# Designing a minibinder against NATD1

The target is the protein NATD1: MLEIRHKDDGKKGEFYIGEEGHHLAEMAYTWAGENMLIIDHTVVEDELRGQSVGRKLLDQVVEMARSKNVKIIPLCPFSKSVFDKDQSIHDKIHEKEYMQFQHVDNQQKGEFYFDNEQGKRIAEISYLWHGEHQIIANHTWVDDSLRGQGIARQLLDTLVEFAREKQLKIVPTCSYVEVMFRRDKSFVDVKA

The starting binder is: MTEEQARELFRRFMEYLRSKGARPSDEIMGRRFEEYFEEYGDLTLREFAAFLFVMFKQYAREYPDDVPPGTGLSDDAILDRLDEIVREILQ

This is the structural model for those sequences.
């Protein structure tokens, strides 16, 4: 039987298995203001693998967040992957409001974009067709007034869904898409 | 928070880390700041300071030679300094 222990000093904390100074598994978090916590990292030693220890640690963090009525930003890869797959715990994930992008495509090039109520373009991601099965992502842009709201990621996610639906590969020539494809392996199915 | 506030917080945080003997890569930390600000810029400056703390902790695990032991960079010291910088930026 695995005993999960908890320490929290008001600024950060962790749930862990083992002794202080000698953890066999842990999930650490940092408080972000009064209403949010950030899951920093998860470690599970090899001898504990195959027992769902990472998920059990995450369940403890989720239970704490529910009891304190706070939101979670799952920044470590393990926690992020669980949140992406399990909607039953989304009541505590910090979520951004998604924009509803417009789409145009003239079979030579296309774009996903958002115009504000005054008709001003404030966000776009554009692509060029390259044969029947590839698109070249050549431009990603977000107006300065929207910087820091995750809009560039929303544009990328939209383009990637389009590519998946059409069974396309994306050649990333704009710097944002190139960096994101290098960093995040979840895009491997659409990389050209 | 504003982009100017976030950049000032990051700049002063990097200065603090170096004053304690850490040698964080400008390229890697700068790239991560840009990526996180693009995704999480809707947070308050205080909330984003916690992000910078986590970002540095993750960096230090990946590049331990850039953060030698004995620097006085305890978690508490870092969090206290970030809180101080936030208060100064917000006046």
């Amino acid at each position: 039987m695995l005993e999960i222990r908890h320490k929290d000093d008001g600024k950060k904390g962790e749930f862990y298995i083992g002794e202080e100074g000698h953890h066999l598994a842990e999930m650490a978090y940092t408080w972000a203001g009064e209403n949010m916590l950030i899951i920093d990292h998860t470690v599970v030693e090899d001898e504990l693998r195959g027992q769902s220890v990472g998920r059990k640690l995450l369940d403890q963090v989720v239970e704490m967040a529910r009891s304190k009525n706070v939101k979670i930003i799952p920044l470590c890869p393990f926690s992020k992957s669980v949140f992406d797959k399990d909607q039953s715990i989304h009541d505590k994930i910090h979520e951004k409001e998604y924009m509803q992008f417009q789409h145009v495509d003239n079979q030579q090039k296309g774009e996903f974009y958002f115009d504000n109520e005054q008709g001003k373009r404030i966000a776009e991601i554009s692509y060029l067709w390259h044969g029947e099965h590839q698109i070249i992502a050549n431009h990603t842009w977000v107006d300065d007034s929207l910087r820091g709201q995750g809009i560039a990621r929303q544009l990328l996610d939209t383009l990637v869904e389009f590519a998946r639906e059409k069974q396309l590969k994306i050649v990333p020539t704009c710097s944002y898409v190139e960096v994101m494809f290098r960093r995040d392996k979840s895009f491997v199915d659409v990389k050209a | 928070m504003t982009e100017e506030q976030a950049r000032e917080l990051f700049r002063r945080f990097m200065e603090y880390l170096r004053s304690k003997g850490a040698r964080p890569s400008d390229e890697i930390m700068g790239r991560r700041f840009e990526e996180y600000f693009e995704e999480y810029g809707d947070l308050t400056l205080r909330e984003f300071a916690a992000f910078l703390f986590v970002m540095f902790k993750q960096y230090a695990r990946e590049y331990p030679d850039d953060v030698p032991p004995g620097t006085g960079l305890s978690d508490d010291a870092i969090l206290d300094r970030l809180d101080e910088i936030v208060r100064e930026i917000l006046q």

Every structure and binding outcome here comes from computed models of the complex, not from measurement.

## The binder's loops

If D42T went into the binder, would the complex be more or less stable? About equally stable, the prediction says. In the loop after helix 2, threonine gives up aspartate's hydrogen bond to target H94, keeps the backbone bond to G148 and adds contact with Q149. The trade appears even, and the starting design remains the running best.

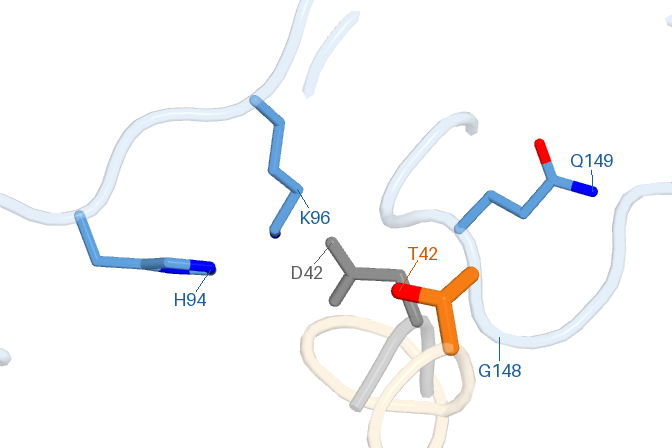
D42T, with the old side chain gray, the new one orange, and target H94, K96, G148 and Q149 blue. These views use one predicted model apiece and draw its polar contacts as dashes; the text counts only contacts that most of the models share.

What does T71F do to binding? It leaves predicted binding essentially unchanged. Neither threonine nor phenylalanine at this loop position makes lasting contact with the target, so the ring presumably has nothing to grip. We keep threonine.

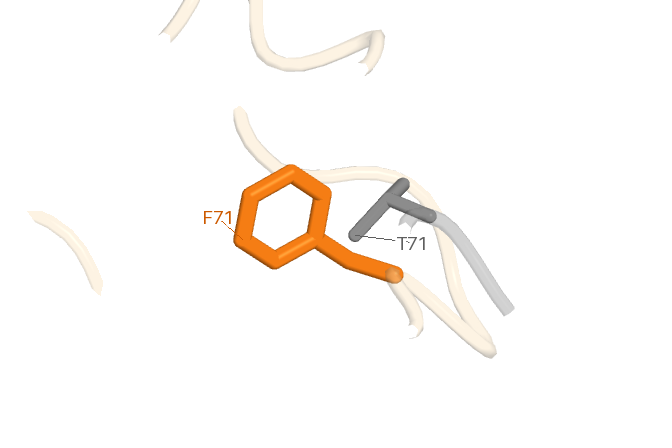
T71F, with no target residue near enough to draw.

## Helix 3 and the target's strands

What does F53N/K57F do to affinity? It lowers the modelled affinity. On binder helix 3, F53 rests against target T30, which asparagine only grazes. Binder K57 brushes target D40, while its replacement finds no steady partner, and binder R61 loses its hydrogen bond to target H41. Either mutation could be responsible, and neither is kept.

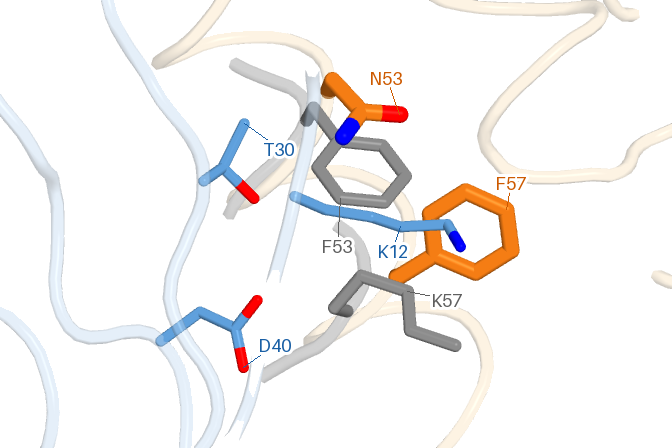
F53N/K57F with target K12, T30 and D40.

Would you say F51I pushes affinity up or down? Up, and by a large predicted margin. In helix 3, phenylalanine touches target I38, I73 and L75, whereas isoleucine holds I38 and I73. Target L75 now meets binder Y40 and makes a backbone hydrogen bond with binder Q58. Binder E38 gains a backbone bond to target K96, though the R61 bond to target H41 and the F37 contact with target R147 go.

Perhaps the smaller hydrophobic side chain lets its neighbours settle closer. This variant becomes the running best.

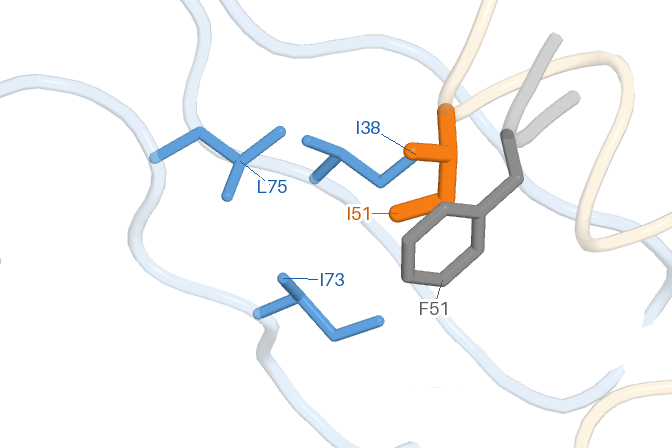
F51I with target I38, I73 and L75.

Does V54D impair binding? Yes, severely, according to the prediction. This helix 3 valine lies against target I38, D40 and L75. Aspartate gains a hydrogen bond to target T30, but abandons I38 and L75 and puts a negative charge beside D40. Repulsion and lost hydrophobic contact probably outweigh the new bond, so valine stays.

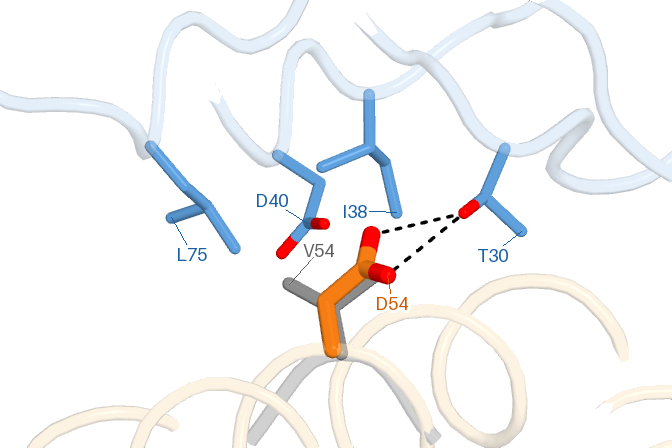
V54D with target T30, I38, D40 and L75.

## Around the turn from helix 2 to helix 3

If the binder carried E3A/D42G, would binding get stronger? No, it is predicted to weaken. Alanine in helix 1 removes a salt bridge to target R147, and glycine in the loop loses hydrogen bonds to target H94 and G148, along with contact with K96. Both losses are plausible causes, but we cannot separate them. The pair is dropped.

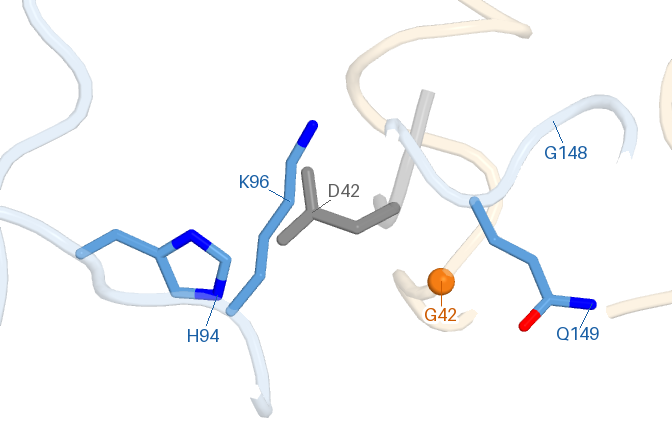
D42G with target H94, K96, G148 and Q149.

Would E47D/F53S make the complex more or less stable? Less stable, as modelled. Early in helix 3, aspartate keeps contact with target A32 and adds M36 and a hydrogen bond to the G33 backbone. Serine, however, hardly reaches target T30. Binder K57 gains bonds to target T30 and D40, yet the variant is not kept. The missing ring may be the cost, though that mutation is not isolated.

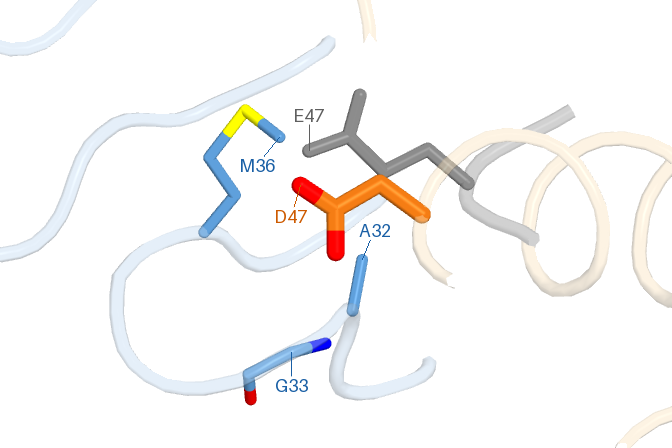
E47D with target A32, G33 and M36.

Can you explain what Y40W does to binding? It impairs predicted binding. At the end of helix 2, tyrosine spans target I73, L75 and H94. Tryptophan loses L75, and binder E38 loses its backbone bond to target K96. Despite gains nearby, including a salt bridge from binder D42 to K96, the larger ring seems to fit less well, and tyrosine stays.

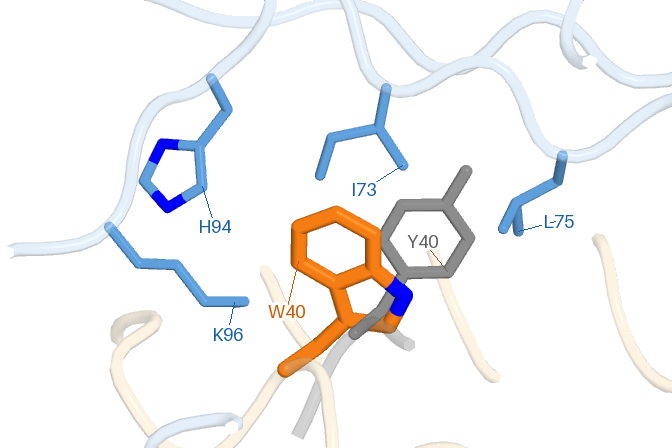
Y40W with target I73, L75, H94 and K96.

What does E39W do to affinity? Nothing meaningful; computed affinity holds steady. This helix 2 glutamate only skims target K96, while tryptophan makes a backbone hydrogen bond to it and leans on target R153. Added contacts evidently need not bring a gain, and the running best stands.

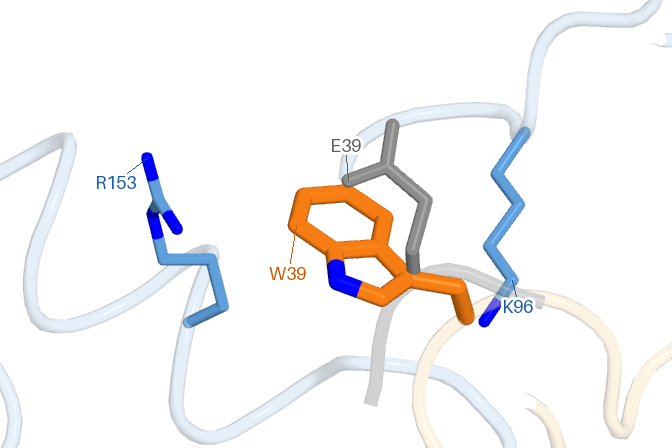
E39W with target K96 and R153.

## Along the face of helix 3

Do you think V54I moves affinity up or down? Down, in the model. Isoleucine keeps valine's partners and also reaches target T30, but binder I51 loses target I73, binder Y40 loses target H94, and binder E38 loses its bond to target K96. Even one extra carbon may nudge the surfaces out of register, so we retain valine.

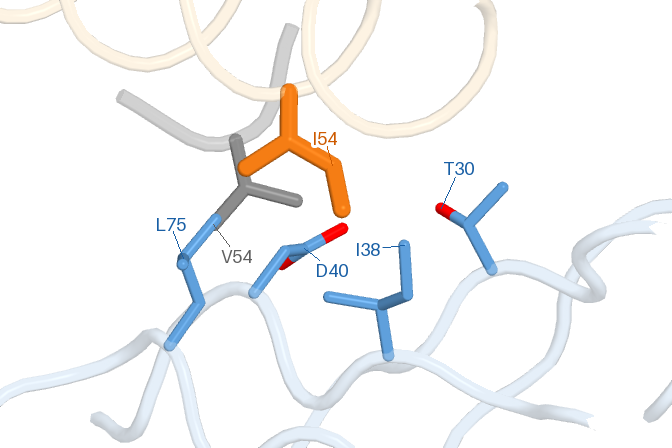
V54I with target T30, I38, D40 and L75.

Does A50S impair binding? No, predicted binding is left intact. Serine sits against target A32 as alanine does and adds a hydrogen bond to the backbone of target W31. That bond may only repay the cost of taking a hydroxyl out of water. The mutation is not carried forward.

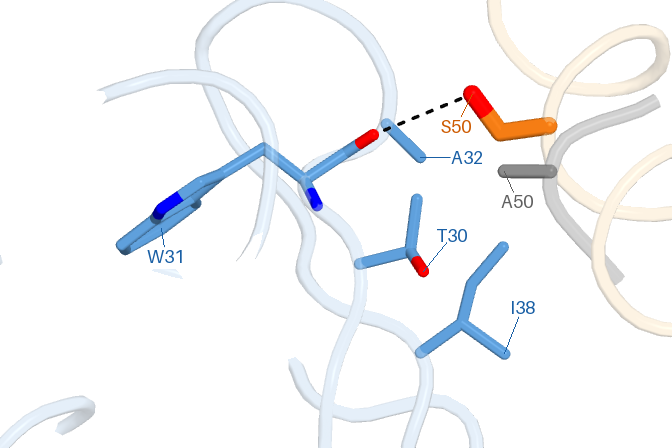
A50S with target T30, W31, A32 and I38.

With F10Y/E47Q, would binding get stronger? Yes, it is predicted to strengthen. Position 10, in helix 1, has no lasting target contact before or after. Glutamine at 47 keeps target A32 and adds M36, while binder F37, L43 and I51 pick up target R147, I73 and L75, respectively.

A neutral amide may suit the nonpolar A32 and M36 better than a charge does, but tyrosine could act indirectly, so the credit belongs to the pair. Both join F51I in the running best.

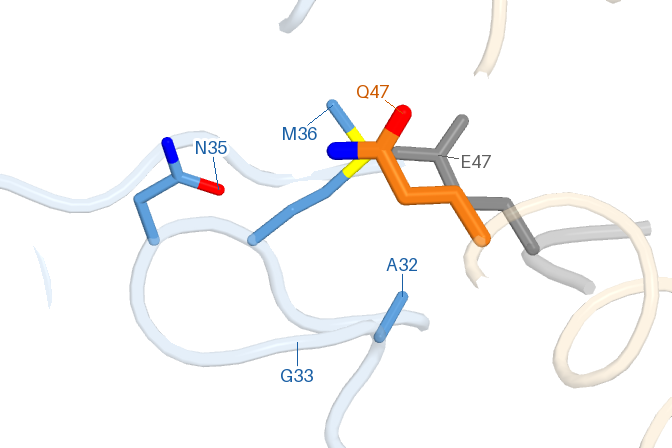
E47Q with target A32, G33, N35 and M36.

## The contacts near target H94 and K96

If L43S/F53Y went in, would the complex gain or lose stability? It is predicted to lose a great deal. The loop leucine nestles among target M36, I73 and H94, and serine holds none of them. Binder Y40 and D42 also let go of H94. Since tyrosine at 53 still meets target T30, losing leucine is the likelier cause, though unproven. Neither mutation is kept.

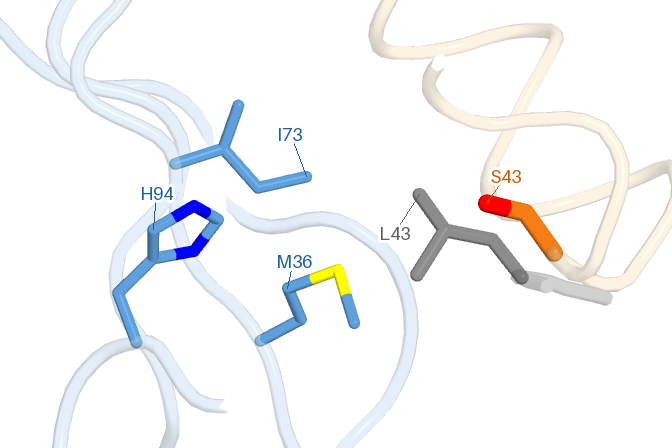
L43S with target M36, I73 and H94.

How does E39N affect binding? It leaves modelled binding about where it was. Asparagine makes a backbone hydrogen bond to target K96 and binder Q47 bonds to target N35, while binder E34 loses its salt bridge to target R147. As with tryptophan, this position seems tolerant, and the running best is unchanged.

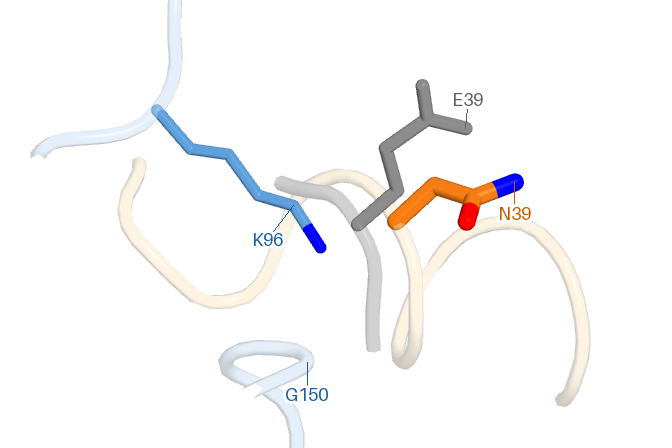
E39N with target K96 and G150.

What does E39T/D42E do to affinity? It lowers the predicted affinity. Threonine makes a backbone bond to target K96, and glutamate keeps H94 and K96 while adding a backbone bond to target G148. Next door, however, binder L43 loses target I73 and H94. That disturbance may explain the result, without telling us which mutation causes it. We set both aside.

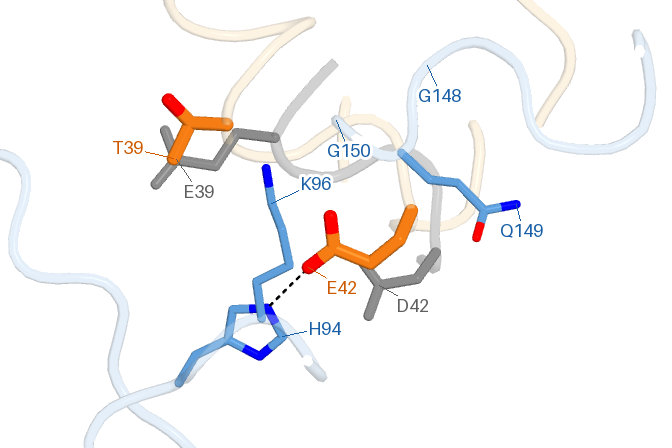
E39T/D42E with target H94, K96, G148, Q149 and G150.

## Across helices 1, 2 and 3

Which way would you expect F37Q/A50I to push affinity? Neither way, it seems from the prediction. In helix 2, glutamine keeps target G148 but loses R147, as does the salt bridge from binder E34. In helix 3, isoleucine extends beyond target A32 to T30 and I38. The effects may cancel or may both be small, and the pair is not adopted.

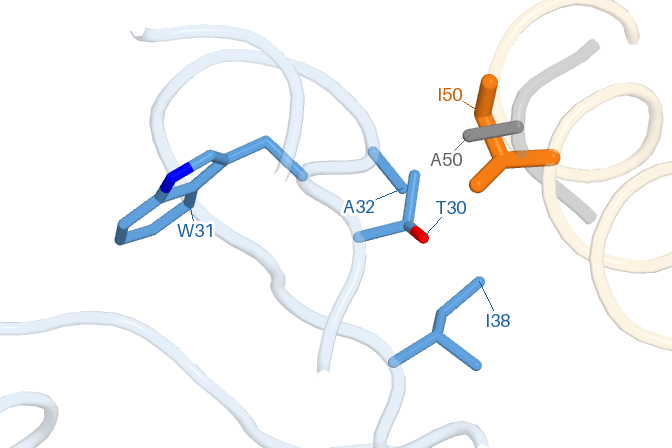
A50I with target T30, W31, A32 and I38.

Does S19R impair binding? No, computed binding stays about the same. Neither side chain at this helix 1 position holds on to the target. Binder E34 and F37 lose contact with target R147 at no evident cost, and we keep serine.

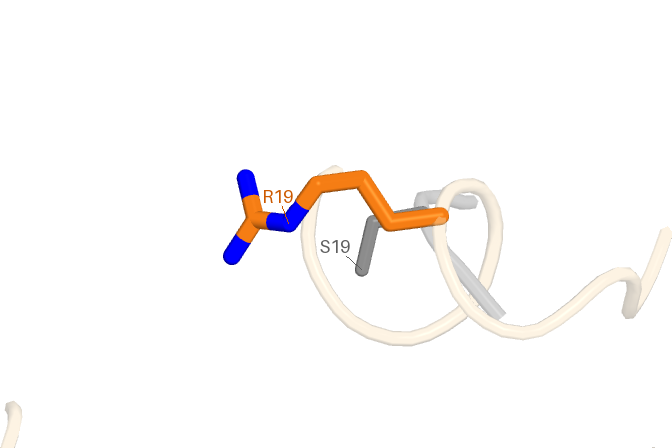
S19R, with no target residue near enough to draw.

## The whole interface

The best design overall carries F10Y/E47Q/F51I and is predicted to bind far better than the start: MTEEQARELYRRFMEYLRSKGARPSDEIMGRRFEEYFEEYGDLTLRQFAAILFVMFKQYAREYPDDVPPGTGLSDDAILDRLDEIVREILQ

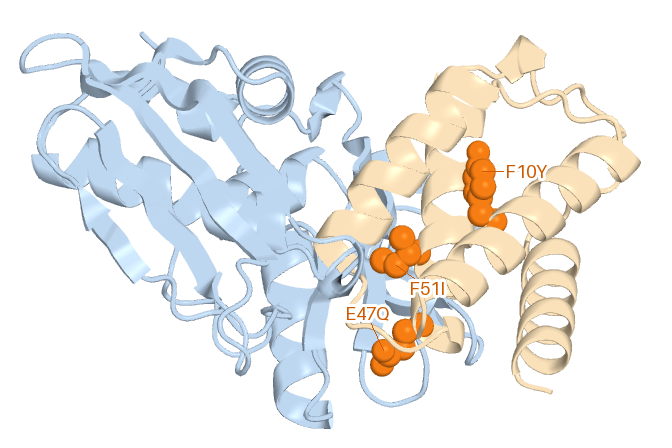
The final complex, with the target pale blue, the binder pale orange and the side chains of F10Y/E47Q/F51I as orange spheres.

So what does NATD1 want from a binder? The predictions favor a closely fitted, largely hydrophobic surface in which binder Y40, L43, I51 and V54 cover target M36, I38, I73, L75 and H94. Size matters here: isoleucine does far better than phenylalanine at 51, valine better than isoleucine at 54, and tyrosine better than tryptophan at 40. Neutral glutamine at 47 is favored in company with Y10.

Around this centre, the best model has salt bridges from binder E3 and E34 to target R147, binder E35 to target R183, binder R61 to target D40, and binder D80 to target K11, though their individual worth is untested. The changes tried at binder positions 19, 50 and 71, and the single mutations at 39, make little difference.

The predictions argue against a negative charge at 54, beside target D40, and against extra bulk at 40 or 54. They also favor keeping leucine at 43 and phenylalanine at 53, with the caution that this evidence comes from paired mutations. A new hydrogen bond does not appear worth loosening the hydrophobic centre.